# Shaping a nanobody against a DUF3047 protein

A phenylalanine on one loop of the target, a DUF3047 domain-containing protein from Idiomarina, draws four nanobody side chains around it. The binder's CDR3 reaches further, onto strands bearing aromatic and charged residues. Every structure here is a prediction, and every binding verdict is computed from those structures, not measured.

Target: MFARPLVCAFAIFYFPVAASAQTFFPSEIVNWHSRSFSGDSDYQYKKTPCGTPYLEASCKSGNASALFHEQEISISKETTLEWTWRLPEPATNNQDERSKIGDDFNARIYVVVKRGFLNLATRAINYVWTSKEPVGSSWENPFSDQAIMLSVADRGAPVQQWQTIHRYIKADFKRYHGIDVDTIDGIAVMVDCDNEHTPRAFHLRQIRIIP

Starting nanobody, numbered sequentially: QVQLVESGGGLVQPGGSLRLSCAASGSLASIPMVGWYRQAPGKQRELVAHITSSGKADYADSVKGRFTISRDNAKNTVYLQMNSLKPEDTAVYYCNEVRLREYYGLPTLDLEGLSWGQGTQVTVSS

This is the structural model for those sequences.
Amino acid sequence: MFARPLVCAFAIFYFPVAASAQTFFPSEIVNWHSRSFSGDSDYQYKKTPCGTPYLEASCKSGNASALFHEQEISISKETTLEWTWRLPEPATNNQDERSKIGDDFNARIYVVVKRGFLNLATRAINYVWTSKEPVGSSWENPFSDQAIMLSVADRGAPVQQWQTIHRYIKADFKRYHGIDVDTIDGIAVMVDCDNEHTPRAFHLRQIRIIP
Amino acid sequence: QVQLVESGGGLVQPGGSLRLSCAASGSLASIPMVGWYRQAPGKQRELVAHITSSGKADYADSVKGRFTISRDNAKNTVYLQMNSLKPEDTAVYYCNEVRLREYYGLPTLDLEGLSWGQGTQVTVSS
């Protein structure tokens, strides 16, 4: 039996002492409100061998559900949404990711701004890990033009390695929806398998909103 | 199962009033939310007012302050009182249940599968 020692690398980040971030840990995210769109995706709290907590998200063919956190959160032009994720296996999609049948992603984080009568003018940005669309691609969701899809990771990204994404929420809503927003109303995480019917998974560490 | 039939439309001058009626064939109380929709020529059908089974009402910005939706469960009828009518209120008005569906956290009107009546024409012209 040959056991290799695991090398646990620590990244040292220097953060200036300013306004405090709001942090959602995997132990909290796993208990966010579940919403089923087709069966249920599987969300579990896990730890790496080095003890790092993460959310394990997976779905079987035909299943899609999201974890939602509903909270009005004030934002400014400096406010960033930050998260760290990885894929245990390469992202795969055999269909056009811009089409209805291809609207399944290994990983997405999406931000919701509620607007209008009965929330019928609600706007969302879906930050997705794509297999075909390159990073920076954006498109209107084929089921709802209230949602913009934005690729923030693609097939070129390393598999099984943590990737950290930073987004300026206010700038993204201005660029992709043409609106100035001073608040968001919710954050969701999702893995979905309800259109292309192939299994998918991703791992997620904390989500942070940094003023 | 419950049928909703519109009436009360007509021709009015700007600034005039009309009261629309929506008669239900069964128990109106069994419908959690009823609304008035309108469709102007060349435009999509839009929801302008709704009322819940408990009587809570709300309105689109374009009609707020001018239109009042109400319901009378004993008569199985929903009403739309339209005051201070404008030419842009010209449309065929429809009464129906309000169903919302959600696509990944985004509420939309679920108009598919609803049965629409003939509607009632409202024309506002000088």
């Amino acid at each position: 039996m040959f056991a290799r020692p695991l090398v646990c690398a620590f990244a040292i980040f220097y953060f200036p002492v300013a306004a405090s971030a709001q942090t959602f840990f995997p132990s909290e995210i796993v208990n966010w409100h579940s919403r089923s769109f087709s069966g249920d995706s599987d969300y579990q709290y896990k730890k790496t061998p080095c003890g790092t907590p993460y959310l394990e998200a997976s779905c079987k063919s035909g299943n899609a559900s999201a974890l939602f956190h509903e909270q009005e959160i004030s934002i400014s032009k400096e406010t960033t949404l930050e998260w760290t994720w990885r894929l245990p296996e390469p992202a795969t999609n055999n269909q056009d990711e811009r089409s209805k049948i291809g609207d399944d992603f290994n990983a997405r984080i999406y931000v919701v701004v509620k607007r209008g009568f009965l929330n019928l003018a609600t706007r969302a940005i879906n930050y997705v890990w794509t297999s075909k669309e390159p990073v920076g691609s954006s498109w209107e969701n084929p089921f709802s033009d209230q949602a913009i899809m934005l690729s923030v990771a693609d097939r070129g990204a390393p598999v099984q390695q943590w990737q950290t994404i930073h987004r300026y929420i206010k700038a993204d809503f201005k660029r992709y929806h043409g609106i100035d927003v001073d608040t968001i109303d919710g954050i969701a995480v999702m893995v979905d398998c309800d259109n292309e019917h192939t299994p998918r998974a991703f791992h997620l560490r904390q989500i942070r909103i940094i003023p | 199962q419950v049928q909703l039939v519109e009436s009360g439309g007509g021709l009015v001058q700007p600034g005039g009033s009309l009261r629309l009626s929506c008669a239900a064939s069964g128990s109106l109380a069994s419908i959690p939310m009823v609304g008035w929709y309108r469709q102007a020529p060349g435009k999509q059908r839009e929801l302008v007012a709704h009322i819940t089974s408990s009587g809570k009402a709300d309105y689109a910005d374009s009609v707020k302050g001018r239109f009042t939706i109400s319901r009378d469960n004993a008569k199985n009828t929903v009403y739309l009182q339209m005051n201070s009518l404008k030419p842009e209120d010209t449309a065929v008005y429809y009464c129906n249940e309000v169903r919302l569906r959600e696509y990944y956290g985004l509420p939309t009107l679920d108009l598919e599968g609803l049965s629409w009546g003939q509607g009632t024409q409202v024309t506002v012209s000088s």

That phenylalanine is the target's F117, met by the binder's L47, H50, D58 and A60. Each design modifies the incumbent, the best design so far, and is compared with it.

## 1. Y103S, G105F, P107T

In CDR3, Y103 hydrogen-bonds to target D103 and lies against N141, F143 and S144, G105 grazes the strands, and P107 meets N119. What do Y103S, G105F and P107T do together?

Computed binding goes down, so the start remains the incumbent. F105 covers a broad patch including target F37, F68 and Y110, but S103 gives up the tyrosine's contacts, and binder Y104 loses its backbone hydrogen bond to Y110. These losses may outweigh the gain.

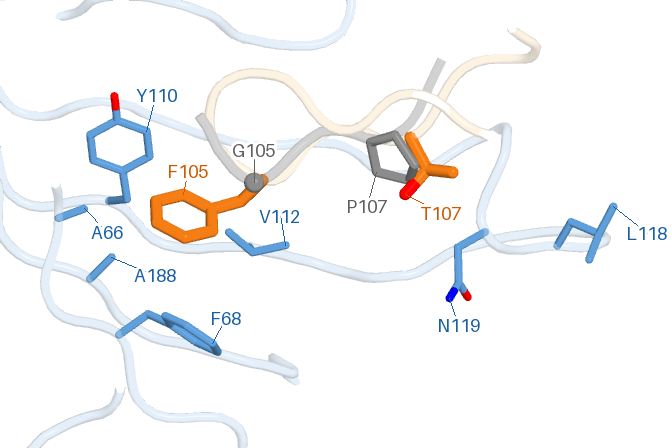
G105F and P107T near target F68, Y110 and N119, with old side chains gray, new ones orange and target residues blue. In every panel, a dashed line is a polar contact in that particular model; the description keeps to bonds found in a majority of the models.

## 2. T108Y

The binder's T108, in CDR3, only brushes target L120 and Q146. Does T108Y matter?

The design is predicted to bind better and becomes the incumbent. The contacts do not explain why: Y108 merely skims L120, and binder Y103 even loses its hydrogen bond.

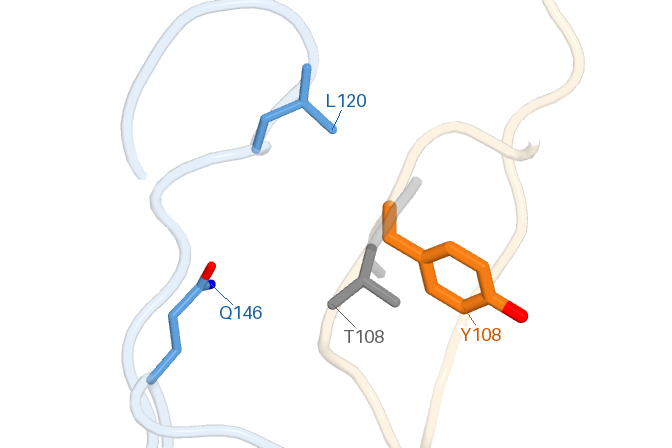
T108Y beside target L120 and Q146.

## 3. Y104R

Binder Y104 rests against target F37, Y110 and M190. What happens when Y104R replaces the ring with a positive charge?

Computed binding holds level, and the incumbent stays. Arginine keeps F37 and forms salt bridges with target D103, D192 and D194. Lost packing and the like charge of target R108 nearby may cancel that benefit.

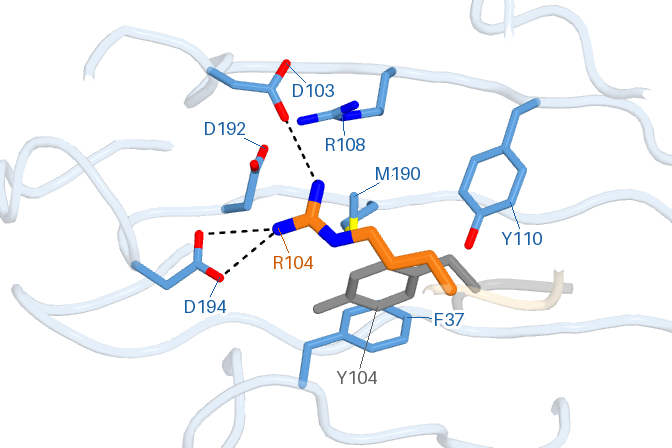
Y104R among target F37, D103, R108, D192 and D194.

## 4. H50D, Y104R, G105Y

H50, in CDR2, contacts target F117 and L118, Y104 sits on F37, Y110 and M190, and G105 scarcely reaches the target. How do H50D, Y104R and G105Y fare?

Computed binding goes up, and all three carry forward. D50 keeps the histidine's partners, R104 pairs with D192 and D194, and Y105 covers R35, F37, F68 and Y110. Binder P107 gains a backbone hydrogen bond to Q146. Perhaps Y105 supplies the aromatic packing that arginine surrenders, though no substitution can claim sole credit.

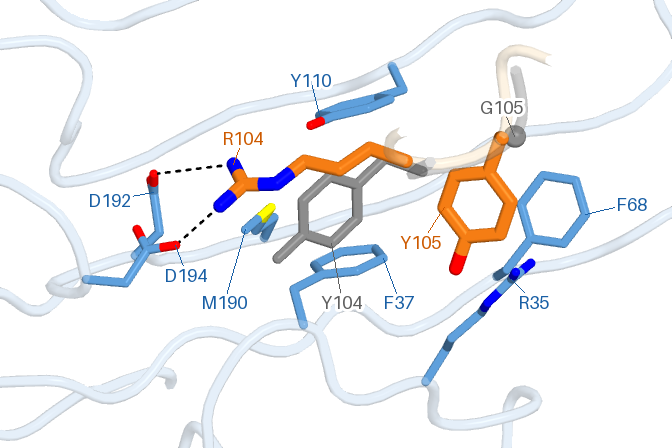
Y104R and G105Y with target F37, F68, Y110, D192 and D194.

## 5. Y103F, R104G, Y108F

Binder Y103 leans on target F143, R104 bridges to two aspartates, and Y108 lies at the margin by L120. What follows from Y103F, R104G and Y108F?

The design is predicted to bind far worse and is dropped. F103 still meets F143, but glycine cannot form salt bridges, and Y105 slips off F37. Losing the arginine is a plausible cause, though two hydroxyls go with it.

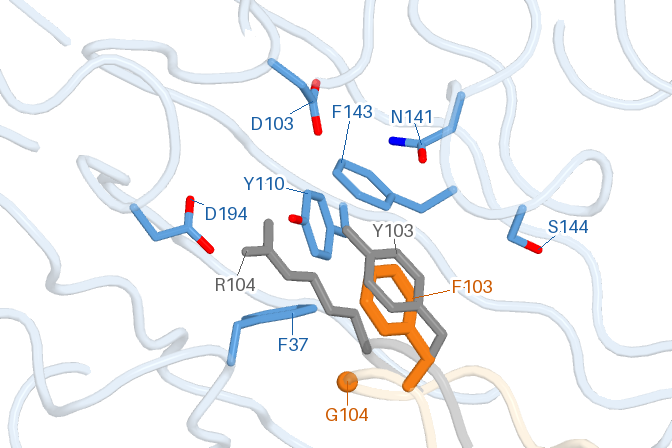
R104G and Y103F near target F37, F143 and D194.

## 6. Y59A

Y59, in CDR2, makes only glancing contact with target F117. What does trimming it by Y59A do?

Predicted binding is about the same, so tyrosine stays. Alanine grazes F117 too, suggesting that the ring adds little.

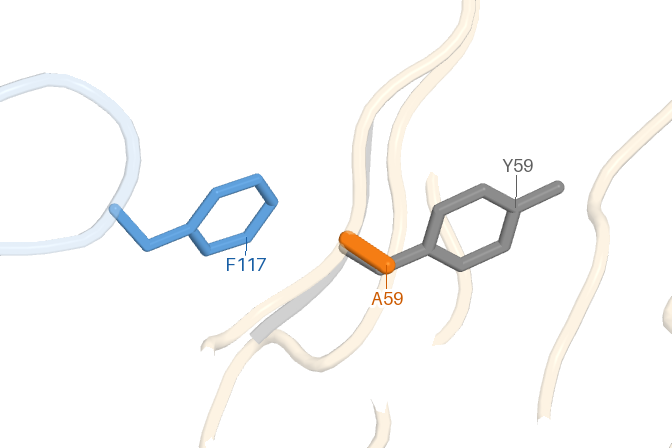
Y59A near target F117.

## 7. D50N, Y59H, R104W

Binder D50 contacts target F117 and L118, Y59 skirts F117, and R104 pairs with D192 and D194. Where do D50N, Y59H and R104W lead?

Computed binding goes down, and the incumbent stands. Tryptophan lies against F37, Y110 and M190 but has no charge to offer the aspartates. N50 also loses F117, and P107 its hydrogen bond, so the cost may be shared.

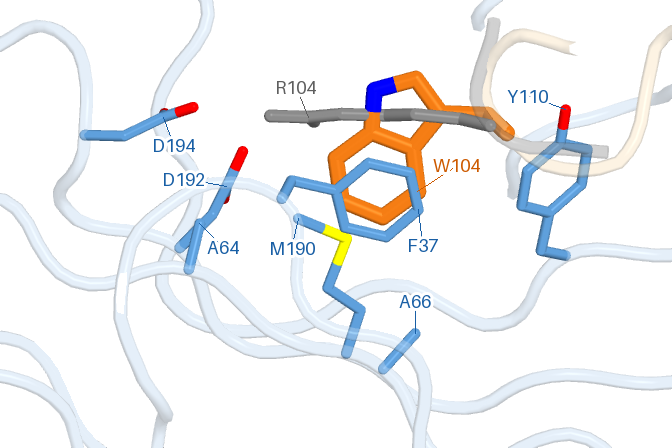
R104W with target F37, Y110, M190, D192 and D194.

## 8. L106A

L106, in CDR3, nestles against target T122, Q146 and A147. How does the interface respond to L106A?

Computed binding goes down sharply, and leucine is kept. Alanine reaches only Q146, and the neighboring P107 loses its hydrogen bond. Leucine's bulk probably both fills this spot and positions the backbone.

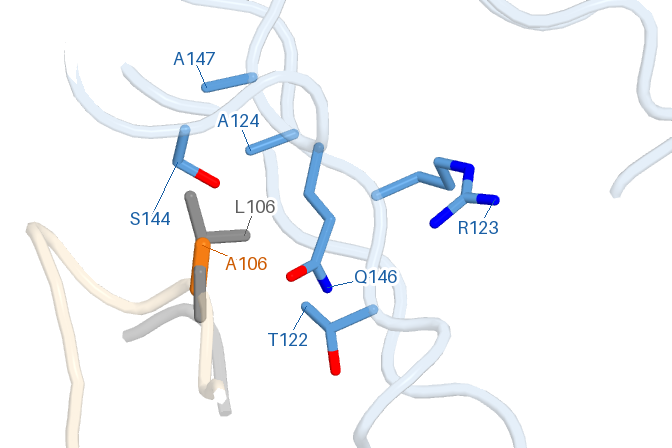
L106A beside target T122, Q146 and A147.

## 9. R104Y, Y105G, P107T

Binder R104 holds the aspartates, Y105 covers the aromatic patch, and P107 meets N119, T122 and Q146. What comes of R104Y, Y105G and P107T?

This combination is predicted to bind much worse and is set aside. Y104 reaches F37 and M190, but the salt bridges and the packing at 105 vanish, and T107 retains only N119. Several supports likely fail at once.

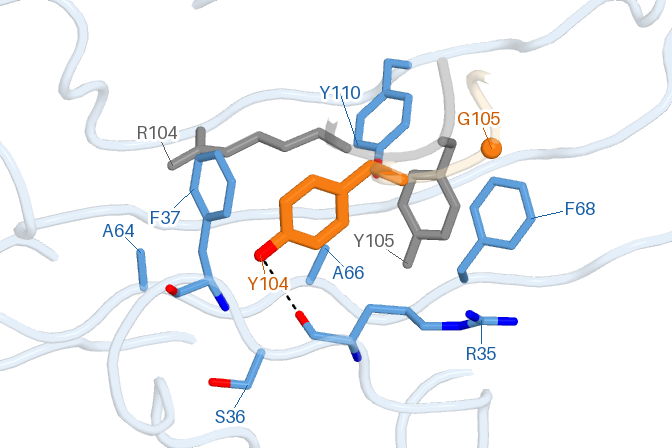
R104Y and Y105G near target R35, F37, F68 and Y110.

## 10. T52I

T52, in CDR2, has no consistent partner on the target. Does the more hydrophobic T52I make a difference?

Computed binding is essentially unchanged, and threonine stays. Isoleucine finds no lasting contact either.

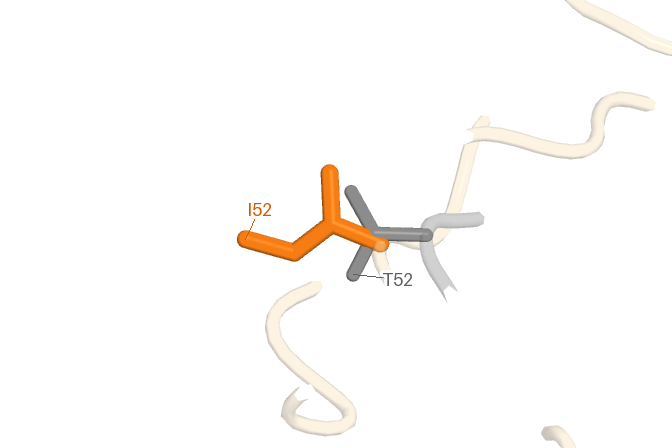
T52I, with no target residue close enough to draw.

## 11. L100Q, R104L, L106R

In CDR3, L100 touches target L120, R104 faces D192 and D194, and L106 sits by T122, Q146 and A147. What about L100Q, R104L and L106R?

Computed binding goes down steeply, leaving the incumbent in place. The complex is too uncertain to read contacts from. Plausibly, removing the charge at 104 while making two nonpolar contacts polar mismatches the surface.

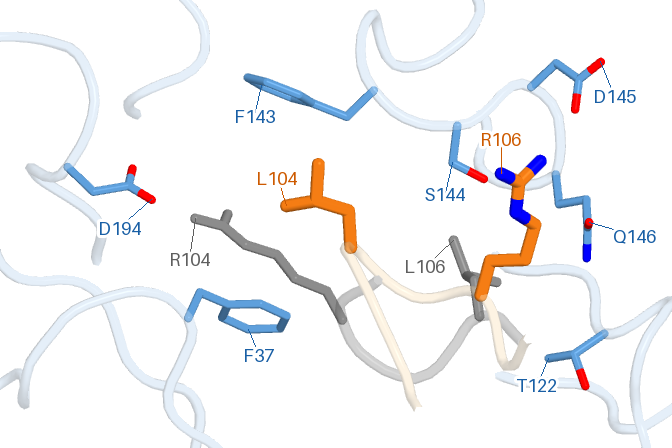
R104L and L106R near target F37, T122, Q146 and D194.

## 12. R104Y

Binder R104 contacts F37 and both aspartates, with Y105 beside it. What does R104Y do alone?

The design is predicted to bind worse, so arginine remains. Tyrosine meets F37 and M190, but the salt bridges and P107's hydrogen bond disappear. These residues tied in design 3, so context matters: with Y105 covering Y110, charge may be more useful than another ring.

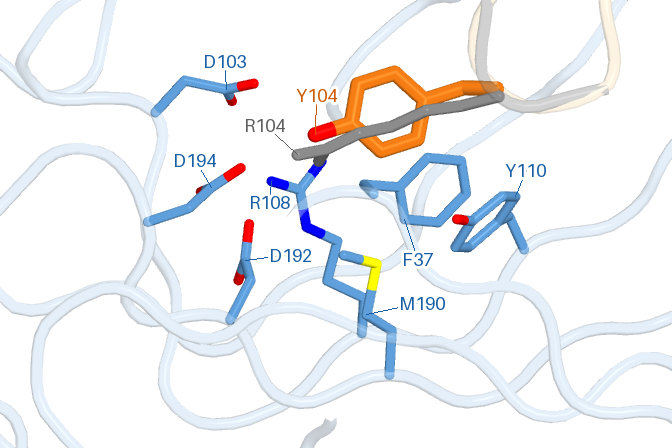
R104Y among target F37, M190, D192 and D194.

## 13. D58M, Y59L, P107T

In CDR2, D58 lies against target F117 and Y59 brushes it, while P107 contacts N119, T122 and Q146. How do D58M, Y59L and P107T play out?

Computed binding goes down a long way, and none is kept. M58 adds L118, and T107 preserves the hydrogen bond, though it loses T122 and binder D50 loses F117. These mixed changes hardly explain so large a drop. Proline's rigidity may matter.

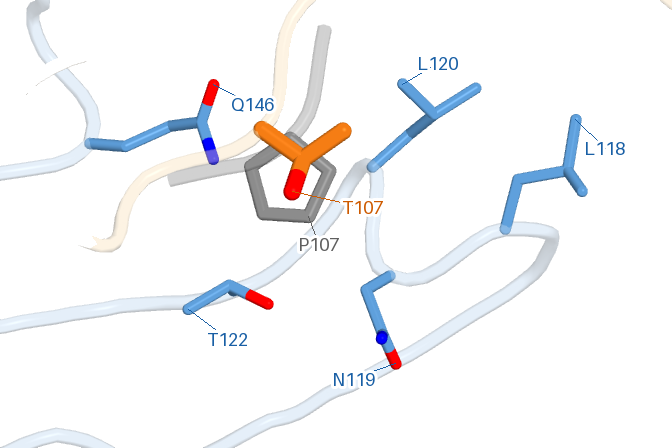
P107T near target N119, T122 and Q146.

## 14. Y59I, R104N, P107W

Binder Y59 is at the edge of F117, R104 at the aspartates, and P107 against N119 and T122. What results from Y59I, R104N and P107W?

The design is predicted to bind far worse, and the incumbent survives. No reliable binding arrangement emerges. Lost charge at 104 and a bulky replacement for proline are both suspects.

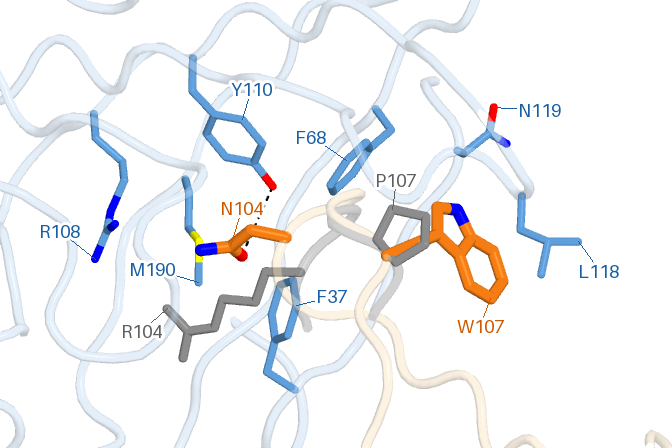
R104N and P107W near target F37, Y110, L118 and N119.

## 15. Y59A, L109N, E112T

Binder Y59 grazes F117. In CDR3, L109 contacts target L120, and E112 has no regular partner. What is the effect of Y59A, L109N and E112T?

Computed binding goes up, making this the incumbent. N109 still meets L120, T112 remains free, and binder L100 gains L118 while D50 loses both its contacts. This offers no clear explanation. Y59A alone was neutral, which points tentatively to the other two or to the combination.

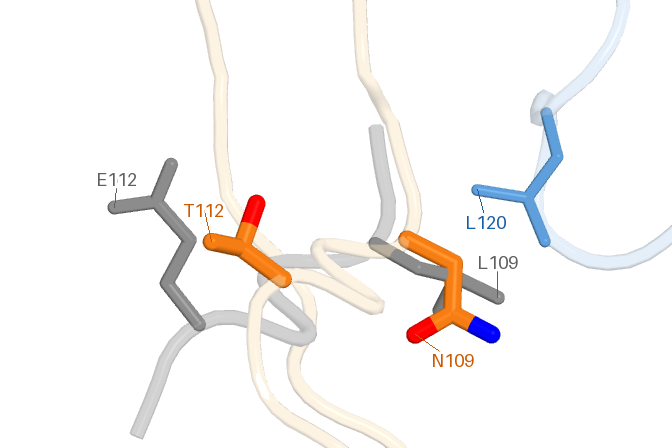
L109N and E112T with target L120.

## What the target wants

Design 15 is the best overall, carrying H50D, Y59A, Y104R, G105Y, T108Y, L109N and E112T. It is predicted to bind far better than the start, with a confidently modelled interface.

Final nanobody: QVQLVESGGGLVQPGGSLRLSCAASGSLASIPMVGWYRQAPGKQRELVADITSSGKADAADSVKGRFTISRDNAKNTVYLQMNSLKPEDTAVYYCNEVRLREYRYLPYNDLTGLSWGQGTQVTVSS

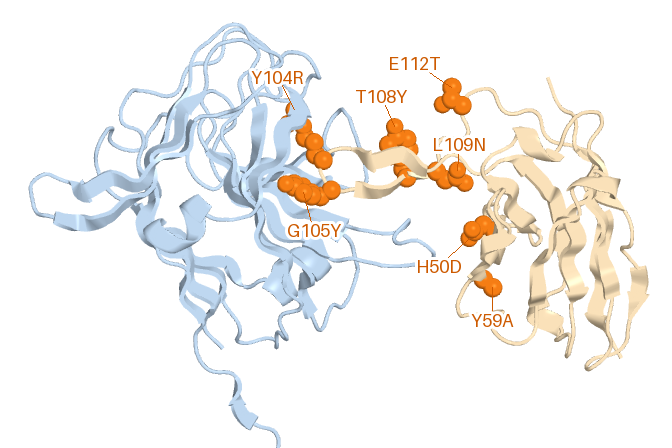
The final complex, with the target pale blue, the binder pale orange and the substituted side chains as orange spheres.

The predictions favor a CDR3 that combines charge with close packing: arginine at 104 for target D192 and D194, tyrosine at 105 over F37, F68 and Y110, and leucine at 106 against T122, Q146 and A147. Tyrosine at 108 also helps, for unclear reasons.

Around this core, binder E102 pairs with target R35, Y103 meets F143, and P107 hydrogen-bonds to Q146. Binder L47, D58 and A60 hold F117, while L100 and N109 meet L118 and L120. Positions 52 and 59 tolerate the single changes tried.

The predictions argue against shrinking L106 or removing the charge at 104 once Y105 is present. Replacing P107 also looks risky, although it was only ever changed alongside other residues.